Biochemist: The target is a bacterial metal-sulfur cluster assembly factor, with this sequence: MRMRRDLKNIDDPIIKDILDLLIPIQDPELGLSIVDLGLVYDIRYDLDKKELEIDVTLTTPYCPWGDAMLNQIEEAVKGYKGFQKVSVNVVWDPPYNPMEMAEDYIKEMIGLY

The starting nanobody, numbered sequentially rather than by an antibody scheme, is: QVQLQESGGGLVQAGGSLRLSCKASGITLSEYVVTWYRQAPGKERELVALITSTGVILTVDSVKGRFTISRDNVQNTVYLEMNNLKPEDTAVYYCNANSVRRRENYWGQGTQVTVSS

Predicted complex (target, then binder):
């Protein structure tokens, strides 16, 4: 069962580097960092098999731009640590909740106090 | 008080070079992802290059081979060395420092780069 992990508090240098590489990628509807929005739900890797898997969600279930964002995520991490297979999955559980998941400056920008 | 100050912009002829600097006070830049963005008039702000706290570098394809990002931890400064400049590189260049672990995000005020033909 795949769950949303608290990636920002995990002390794993590979997860940290991958999150850092994803910072400039923007949600296509809001134009804000997918990392700061809290849209990156999980990062899983296997160094021996050189496999990397990233779970993300979208701000709405109806998002026609999602494929472009997934490609940007894949491009940002390709070649990092010699990973040969990069999979980016859209997940919907738990439903995105910016009050719980977004950084404080994001909540101010989109009108959540 | 945290402050990021960009400098090194200006007017340059096509084919020329500039080095932008992002100097920080109030934070240690080596603990942050430092990113250069640019924004041309009427266009969206776009990524140019970044350097992570562990030294991983990402440079977008449109400037790869021409632009180089680097960090000087003693001066607490990140640089963008821009070579073989083209009119298409004309933009305001912004420095950003982001720490996922610290949950901090800071922007500079930008420096104008103008490349004449």
């Amino acid at each position: 069962m795949r769950m949303r992990r608290d990636l920002k508090n995990i002390d794993d240098p590979i997860i940290k580097d991958i999150l850092d590489l994803l910072i400039p990628i923007q949600d296509p509807e809001l134009g804000l960092s997918i990392v700061d929005l809290g849209l990156v739900y999980d990062i899983r890797y296997d160094l021996d098999k050189k496999e990397l898997e990233i779970d993300v969600t979208l701000t709405t279930p109806y998002c026609p731009w999602g494929d472009a964002m997934l490609n940007q995520i894949e491009e940002a991490v390709k070649g990092y640590k010699g990973f040969q297979k990069v999979s980016v999955n859209v997940v919907w559980d738990p439903p995105y909740n910016p009050m719980e998941m977004a950084e404080d400056y994001i909540k101010e920008m989109i009108g959540l106090y | 008080q945290v402050q990021l100050q960009e400098s090194g912009g200006g007017l340059v002829q096509a084919g020329g070079s500039l080095r932008l600097s992002c100097k920080a006070s109030g934070i240690t830049l080596s603990e942050y992802v430092v990113t250069w963005y640019r924004q041309a008039p009427g266009k969206e702000r776009e990524l140019v290059a970044l350097i992570t706290s562990t030294g991983v570098i990402l440079t977008v394809d449109s400037v790869k081979g021409r632009f180089t990002i680097s960090r000087d931890n003693v001066q607490n400064t990140v640089y963008l060395e821009m070579n073989n400049l083209k009119p298409e590189d004309t933009a305001v260049y912004y420095c950003n420092a982001n720490s996922v672990r610290r949950r901090e995000n800071y922007w500079g005020q930008g420096t104008q780069v103008t490349v004449s033909s």

Structural biologist: All structures and binding outcomes here are computed predictions, and none has been measured.

Biochemist: With V33K+S53N+T54Y+V100H, is binding tightened or loosened?

Structural biologist: Greatly loosened, by the prediction. In the starting design, our first baseline, the binder's V33 in CDR1 lies against target D20 and I23. In CDR2, S53 grazes target D20 and T54 hydrogen-bonds to target D17, while V100 in CDR3 rests on target K8 and I23. All four replacements are larger and may crowd the interface, but no reliable complex emerges to single one out.

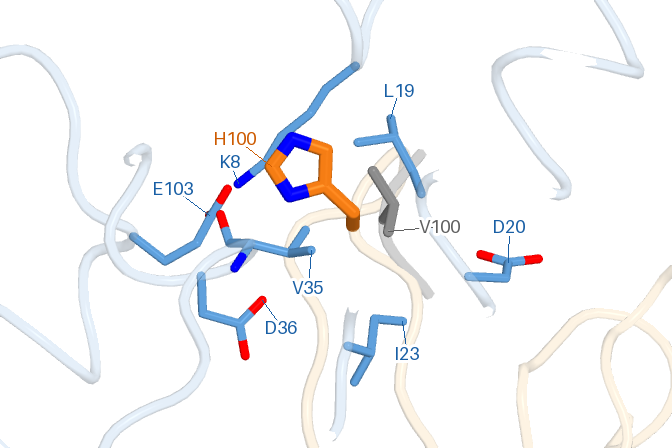
V100H laid onto the earlier design's pose near target K8, I23 and V35, with the old side chain gray, the new one orange and target residues blue. These views use one predicted model apiece and draw its polar contacts as dashes; the text counts only contacts that most of the models share.

Biochemist: I'm deciding whether to order V100E alone. Does it bind better or worse than the baseline?

Structural biologist: Worse; predicted binding drops. The glutamate keeps valine's contacts with target K8 and I23 and also reaches V35, but it comes close to the target's E103. Repulsion between the acids, and the cost of putting a charge against hydrophobic side chains, probably outweigh the added contact.

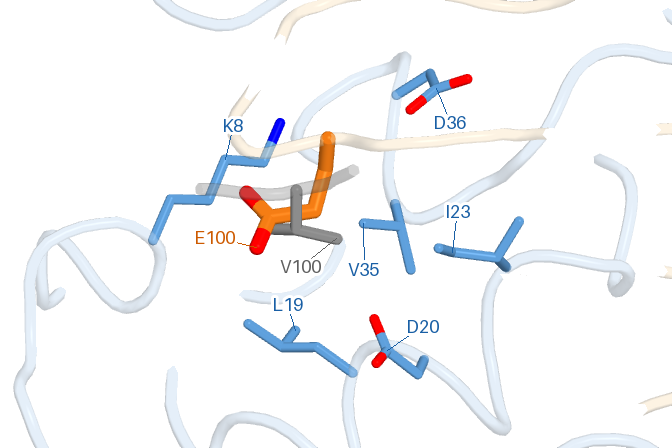
V100E among target K8, L19, I23 and V35.

Biochemist: Say we engineer in L50M+T52K+V56L+L58V. Gain, loss, or no real change?

Structural biologist: A large predicted loss. In the baseline's CDR2, L50 sits on target P24, T52 on D20, and V56 on L21 and Y80, while L58 just brushes L21. The candidate has no dependable placement on the target. A long lysine may not fit where threonine does, even beside an aspartate, but the other changes could be as much to blame.

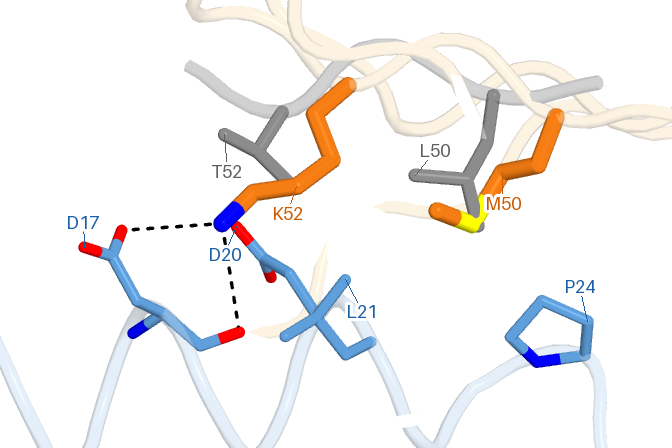
T52K and L50M with target D17, D20, L21 and P24.

Biochemist: Is it correct to say that N98L outperforms the baseline?

Structural biologist: No, it is predicted to underperform badly. The binder's N98, in CDR3, touches target I23 and hydrogen-bonds to target D36. Leucine is similar in size and might suit the isoleucine, but it offers the aspartate no partner. The model no longer settles on a complex, suggesting that this polar link matters.

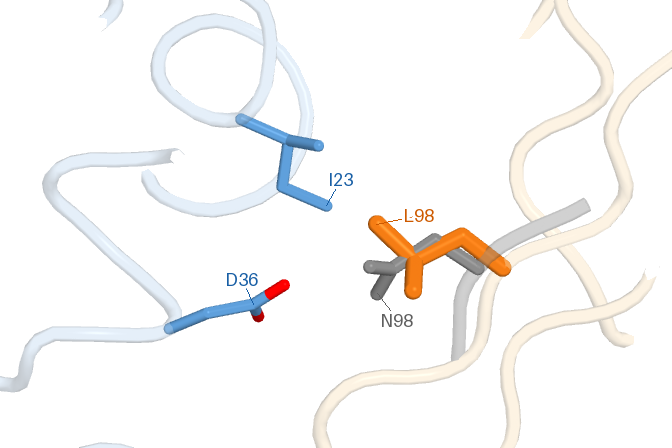
N98L beside target I23 and D36.

Biochemist: So if I introduce V34T+S53P+V56D+I57E, does binding go down?

Structural biologist: Yes, it is expected to drop steeply, with no trustworthy binding mode. The binder's V34 and I57 have no consistent target contact, and S53 only skims target D20. V56D would put a charge against target L21 and Y80, on a face that is already acidic. That is one suspect, though the proline or the other changes could also distort the loops.

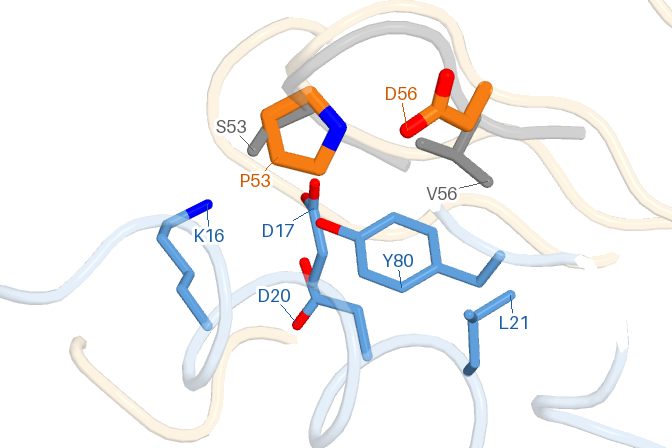
V56D and S53P laid onto the earlier design's pose near target D17, D20, L21 and Y80.

Biochemist: Is N98Q likely to make the binder stickier?

Structural biologist: Yes, likely stickier in the model. Glutamine keeps both the contact with target I23 and the hydrogen bond to D36, and the binder's V100 now also meets target V35. The extra methylene may let the amide reach its partner while the loop sits more comfortably. N98Q is carried forward in the new baseline.

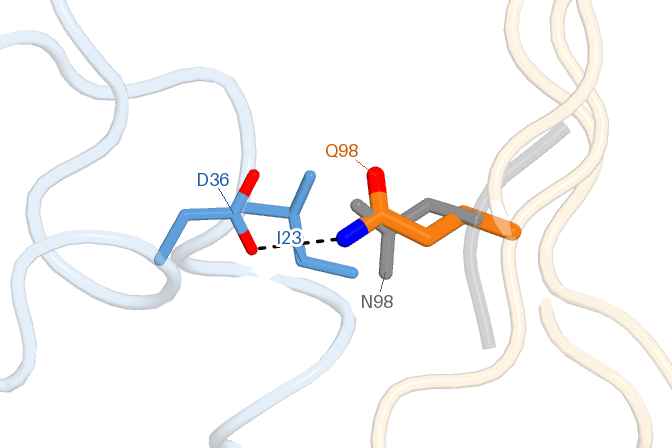
N98Q beside target I23 and D36.

Biochemist: With L50N+S53D+V56M+N105W, does binding tighten or loosen?

Structural biologist: It loosens sharply in the prediction. L50N removes a hydrophobic partner from target P24, S53D brings an acid to a loop facing target aspartates, and V56M lengthens the side chain on target L21 and Y80. The binder's N105, in CDR3, only grazes target D36 and Y105, and tryptophan would need much more room. Without a credible complex, these effects can't be separated.

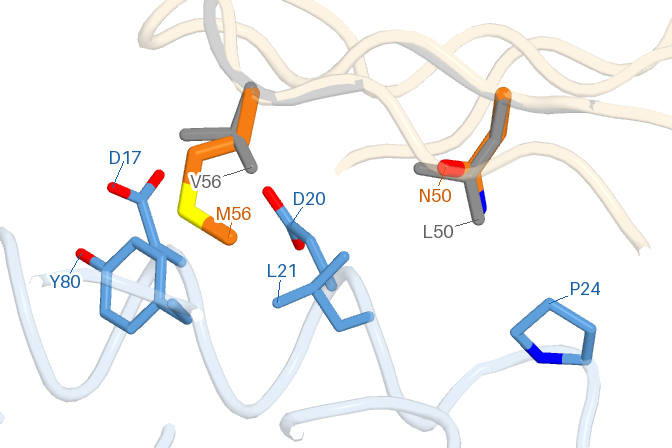
L50N and V56M laid onto the earlier design's pose near target L21, P24 and Y80.

Biochemist: Would L50F+T54K+L58M+R101T bind better or worse than the baseline, if I ordered it?

Structural biologist: Worse, as computed. The binder's F50 keeps target P24 and adds L21 and A76, K54 trades the hydrogen bond to target D17 for a salt bridge, and M58 stays peripheral. T101, in CDR3, gives up arginine's salt bridge to target D11.

The binder also shifts. Its V33, T35 and Y37 gain contacts with target P24, but L47 leaves that proline, V56 leaves target Y80, and V100 leaves target V35. The new contacts apparently don't repay those losses.

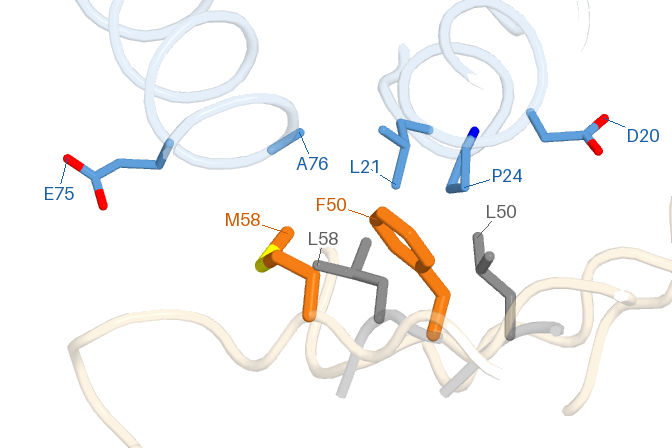
L50F and L58M with target L21, P24, E75 and A76.

Biochemist: Say we make just L50W. Gain, loss, or no real change?

Structural biologist: A large loss, by the prediction. Tryptophan retains leucine's contact with target P24 and reaches A76, but the binder moves. Its V33 picks up target P24, while T54 loses its hydrogen bond and packing with target D17, and V56 loses target Y80. The bulky ring seems to lever the rest of CDR2 out of place.

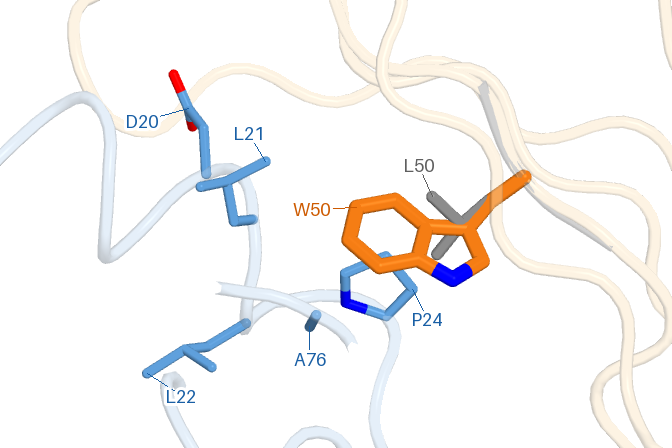
L50W near target L21, P24 and A76, with the old binder laid onto the new pose.

Biochemist: Is it fair to say that R103F outperforms the baseline?

Structural biologist: No, it falls far behind in the model. The binder's R103, in CDR3, both lies against the target's E103 and forms a salt bridge with it. Phenylalanine keeps the touch but cannot pair with the charge, which probably explains the drop.

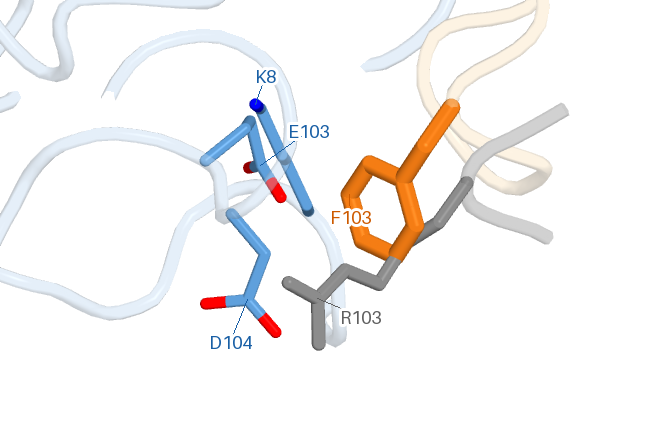
R103F with target K8, E103 and D104.

Biochemist: If I introduce L50R+V56L+R101S+R103E, does binding go down?

Structural biologist: Yes, predicted binding falls heavily, and no convincing complex forms. The candidate removes both arginines that pair with target D11 and E103, and sets an acid opposite the latter. It also puts a charge where leucine covers target P24 and enlarges the side chain on target L21 and Y80. Several of these could contribute.

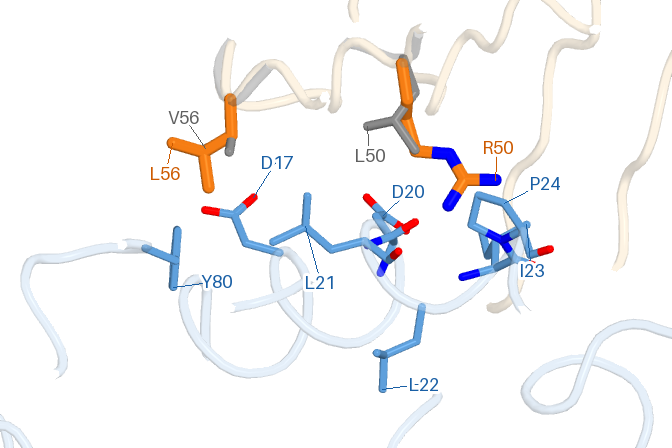
L50R and V56L laid onto the earlier design's pose near target L21, P24 and Y80.

Biochemist: Is R101E likely to make it stickier?

Structural biologist: No, predicted binding is about the same. Arginine pairs with target D11, whereas glutamate finds target K16. With both charges within reach, one salt bridge seems to substitute for the other. The baseline keeps R101.

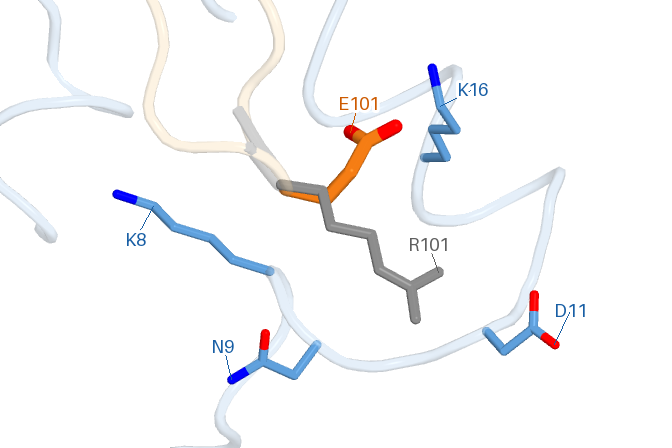
R101E with target K8, N9, D11 and K16.

Biochemist: Does T54L tighten or loosen binding?

Structural biologist: It loosens it a great deal, going by the model, which can no longer place the binder reliably. Threonine nestles against target D17 and hydrogen-bonds to it. Leucine would face that carboxylate with hydrocarbon alone, so this position appears to need a polar partner for the acid.

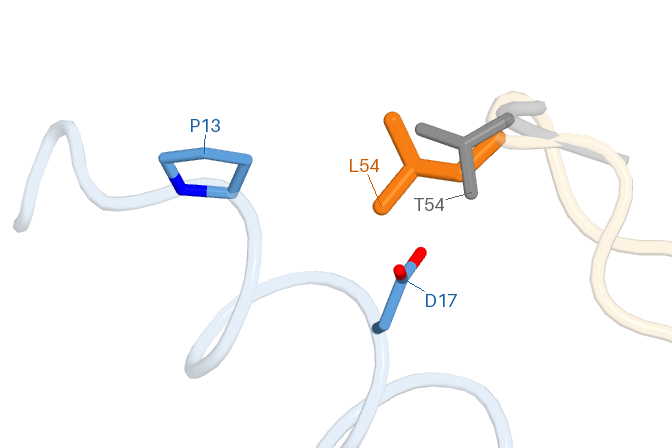
T54L laid onto the earlier design's pose near target P13 and D17.

Biochemist: I'm considering ordering V33A. Better or worse than the baseline?

Structural biologist: Better; predicted binding improves. Alanine still touches target D20, as valine does, and the gains appear nearby: the binder's T52 now hydrogen-bonds to target D17 and meets L21. Trimming this CDR1 side chain may let CDR2 settle closer. V33A joins N98Q in the baseline.

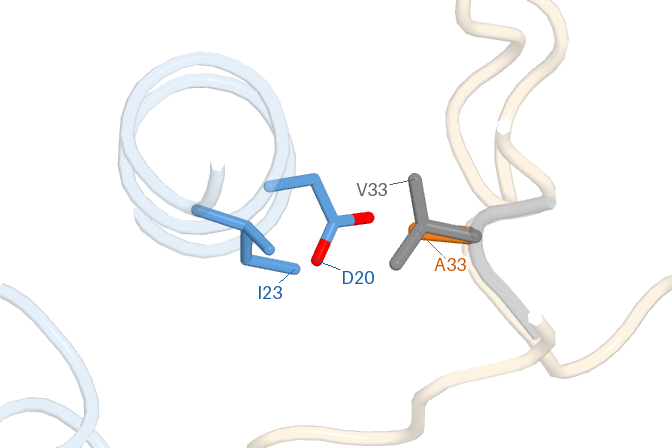
V33A beside target D20 and I23.

Biochemist: Say we add L58F. Gain, loss, or no real change?

Structural biologist: No real change is predicted. The binder's L58 now rests on target L21, and phenylalanine contacts target A76 instead. That looks like an even exchange of hydrophobic contacts, and the baseline keeps leucine.

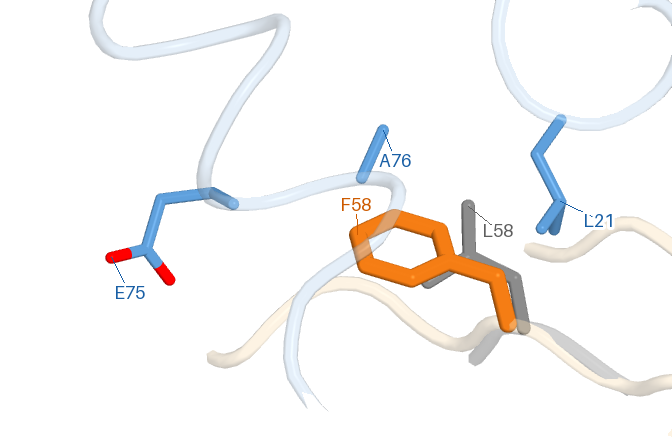
L58F with target L21, E75 and A76.

Biochemist: Is it correct to say that T54R+L58V+Q98K+N105M outperforms the baseline?

Structural biologist: Yes, it is predicted to bind better, and all four changes are kept. The binder's R54 replaces threonine's hydrogen bond to target D17 with a salt bridge, and it also lies against target P13 and hydrogen-bonds to its backbone. K98 stays on target I23 and swaps glutamine's hydrogen bond for salt bridges to target D36 and E103.

The binder's M105 leans on the target's Y105, which asparagine only brushed, and V100 gains target L19, while V58 draws back from target L21. Matching positive charges to the target's acids is a plausible reason, but no change is tested alone, so none can take the credit.

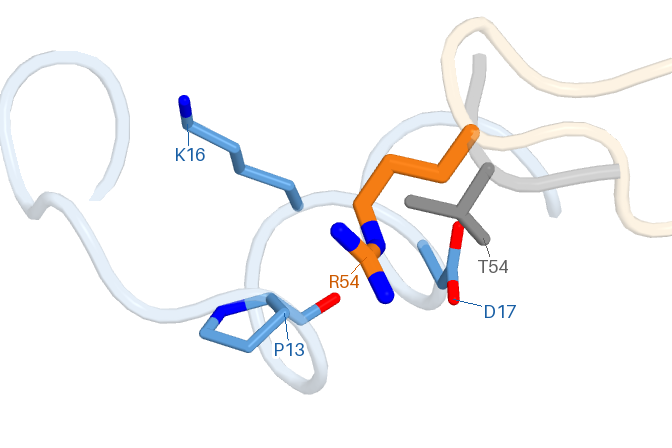
T54R with target P13, K16 and D17.

Biochemist: Which design comes out best overall?

Structural biologist: That last candidate, which is predicted to bind far better than the start and has a confidently modelled interface. It carries V33A+T54R+L58V+N98K+N105M: QVQLQESGGGLVQAGGSLRLSCKASGITLSEYAVTWYRQAPGKERELVALITSRGVIVTVDSVKGRFTISRDNVQNTVYLEMNNLKPEDTAVYYCNAKSVRRREMYWGQGTQVTVSS

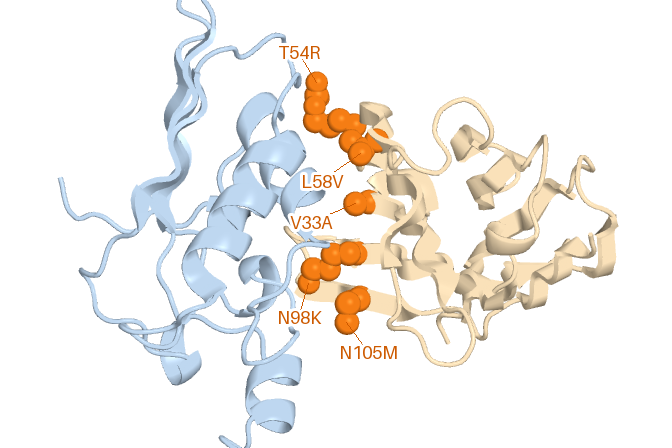
The whole final complex, with the target pale blue, the binder pale orange and side chains that differ from the start as orange spheres.

Biochemist: So what does this target want from a binder?

Structural biologist: The predictions favor polar or positive partners for its acids, set among modestly sized hydrophobic side chains. Binder position 98 should offer a hydrogen bond or positive charge to target D36, and position 54 the same to target D17, with T52 and S53 adding hydrogen bonds to target D17 and D20. Leucine at either 54 or 98 fares very poorly. Arginine is favored over phenylalanine at binder position 103, although in the final model K98 holds the salt bridge to target E103, and R103 sits near the like charge of target K8.

For packing, the models favor the binder's L47 and L50 on target P24, V56 on target Y80, and V100 among target L19, I23 and V35, with a small alanine at binder position 33. Positions 58 and 101 look more forgiving. What to avoid is a bulky ring at 50, an acid at 100, and any new contact that comes at the cost of CDR2's seat on the target.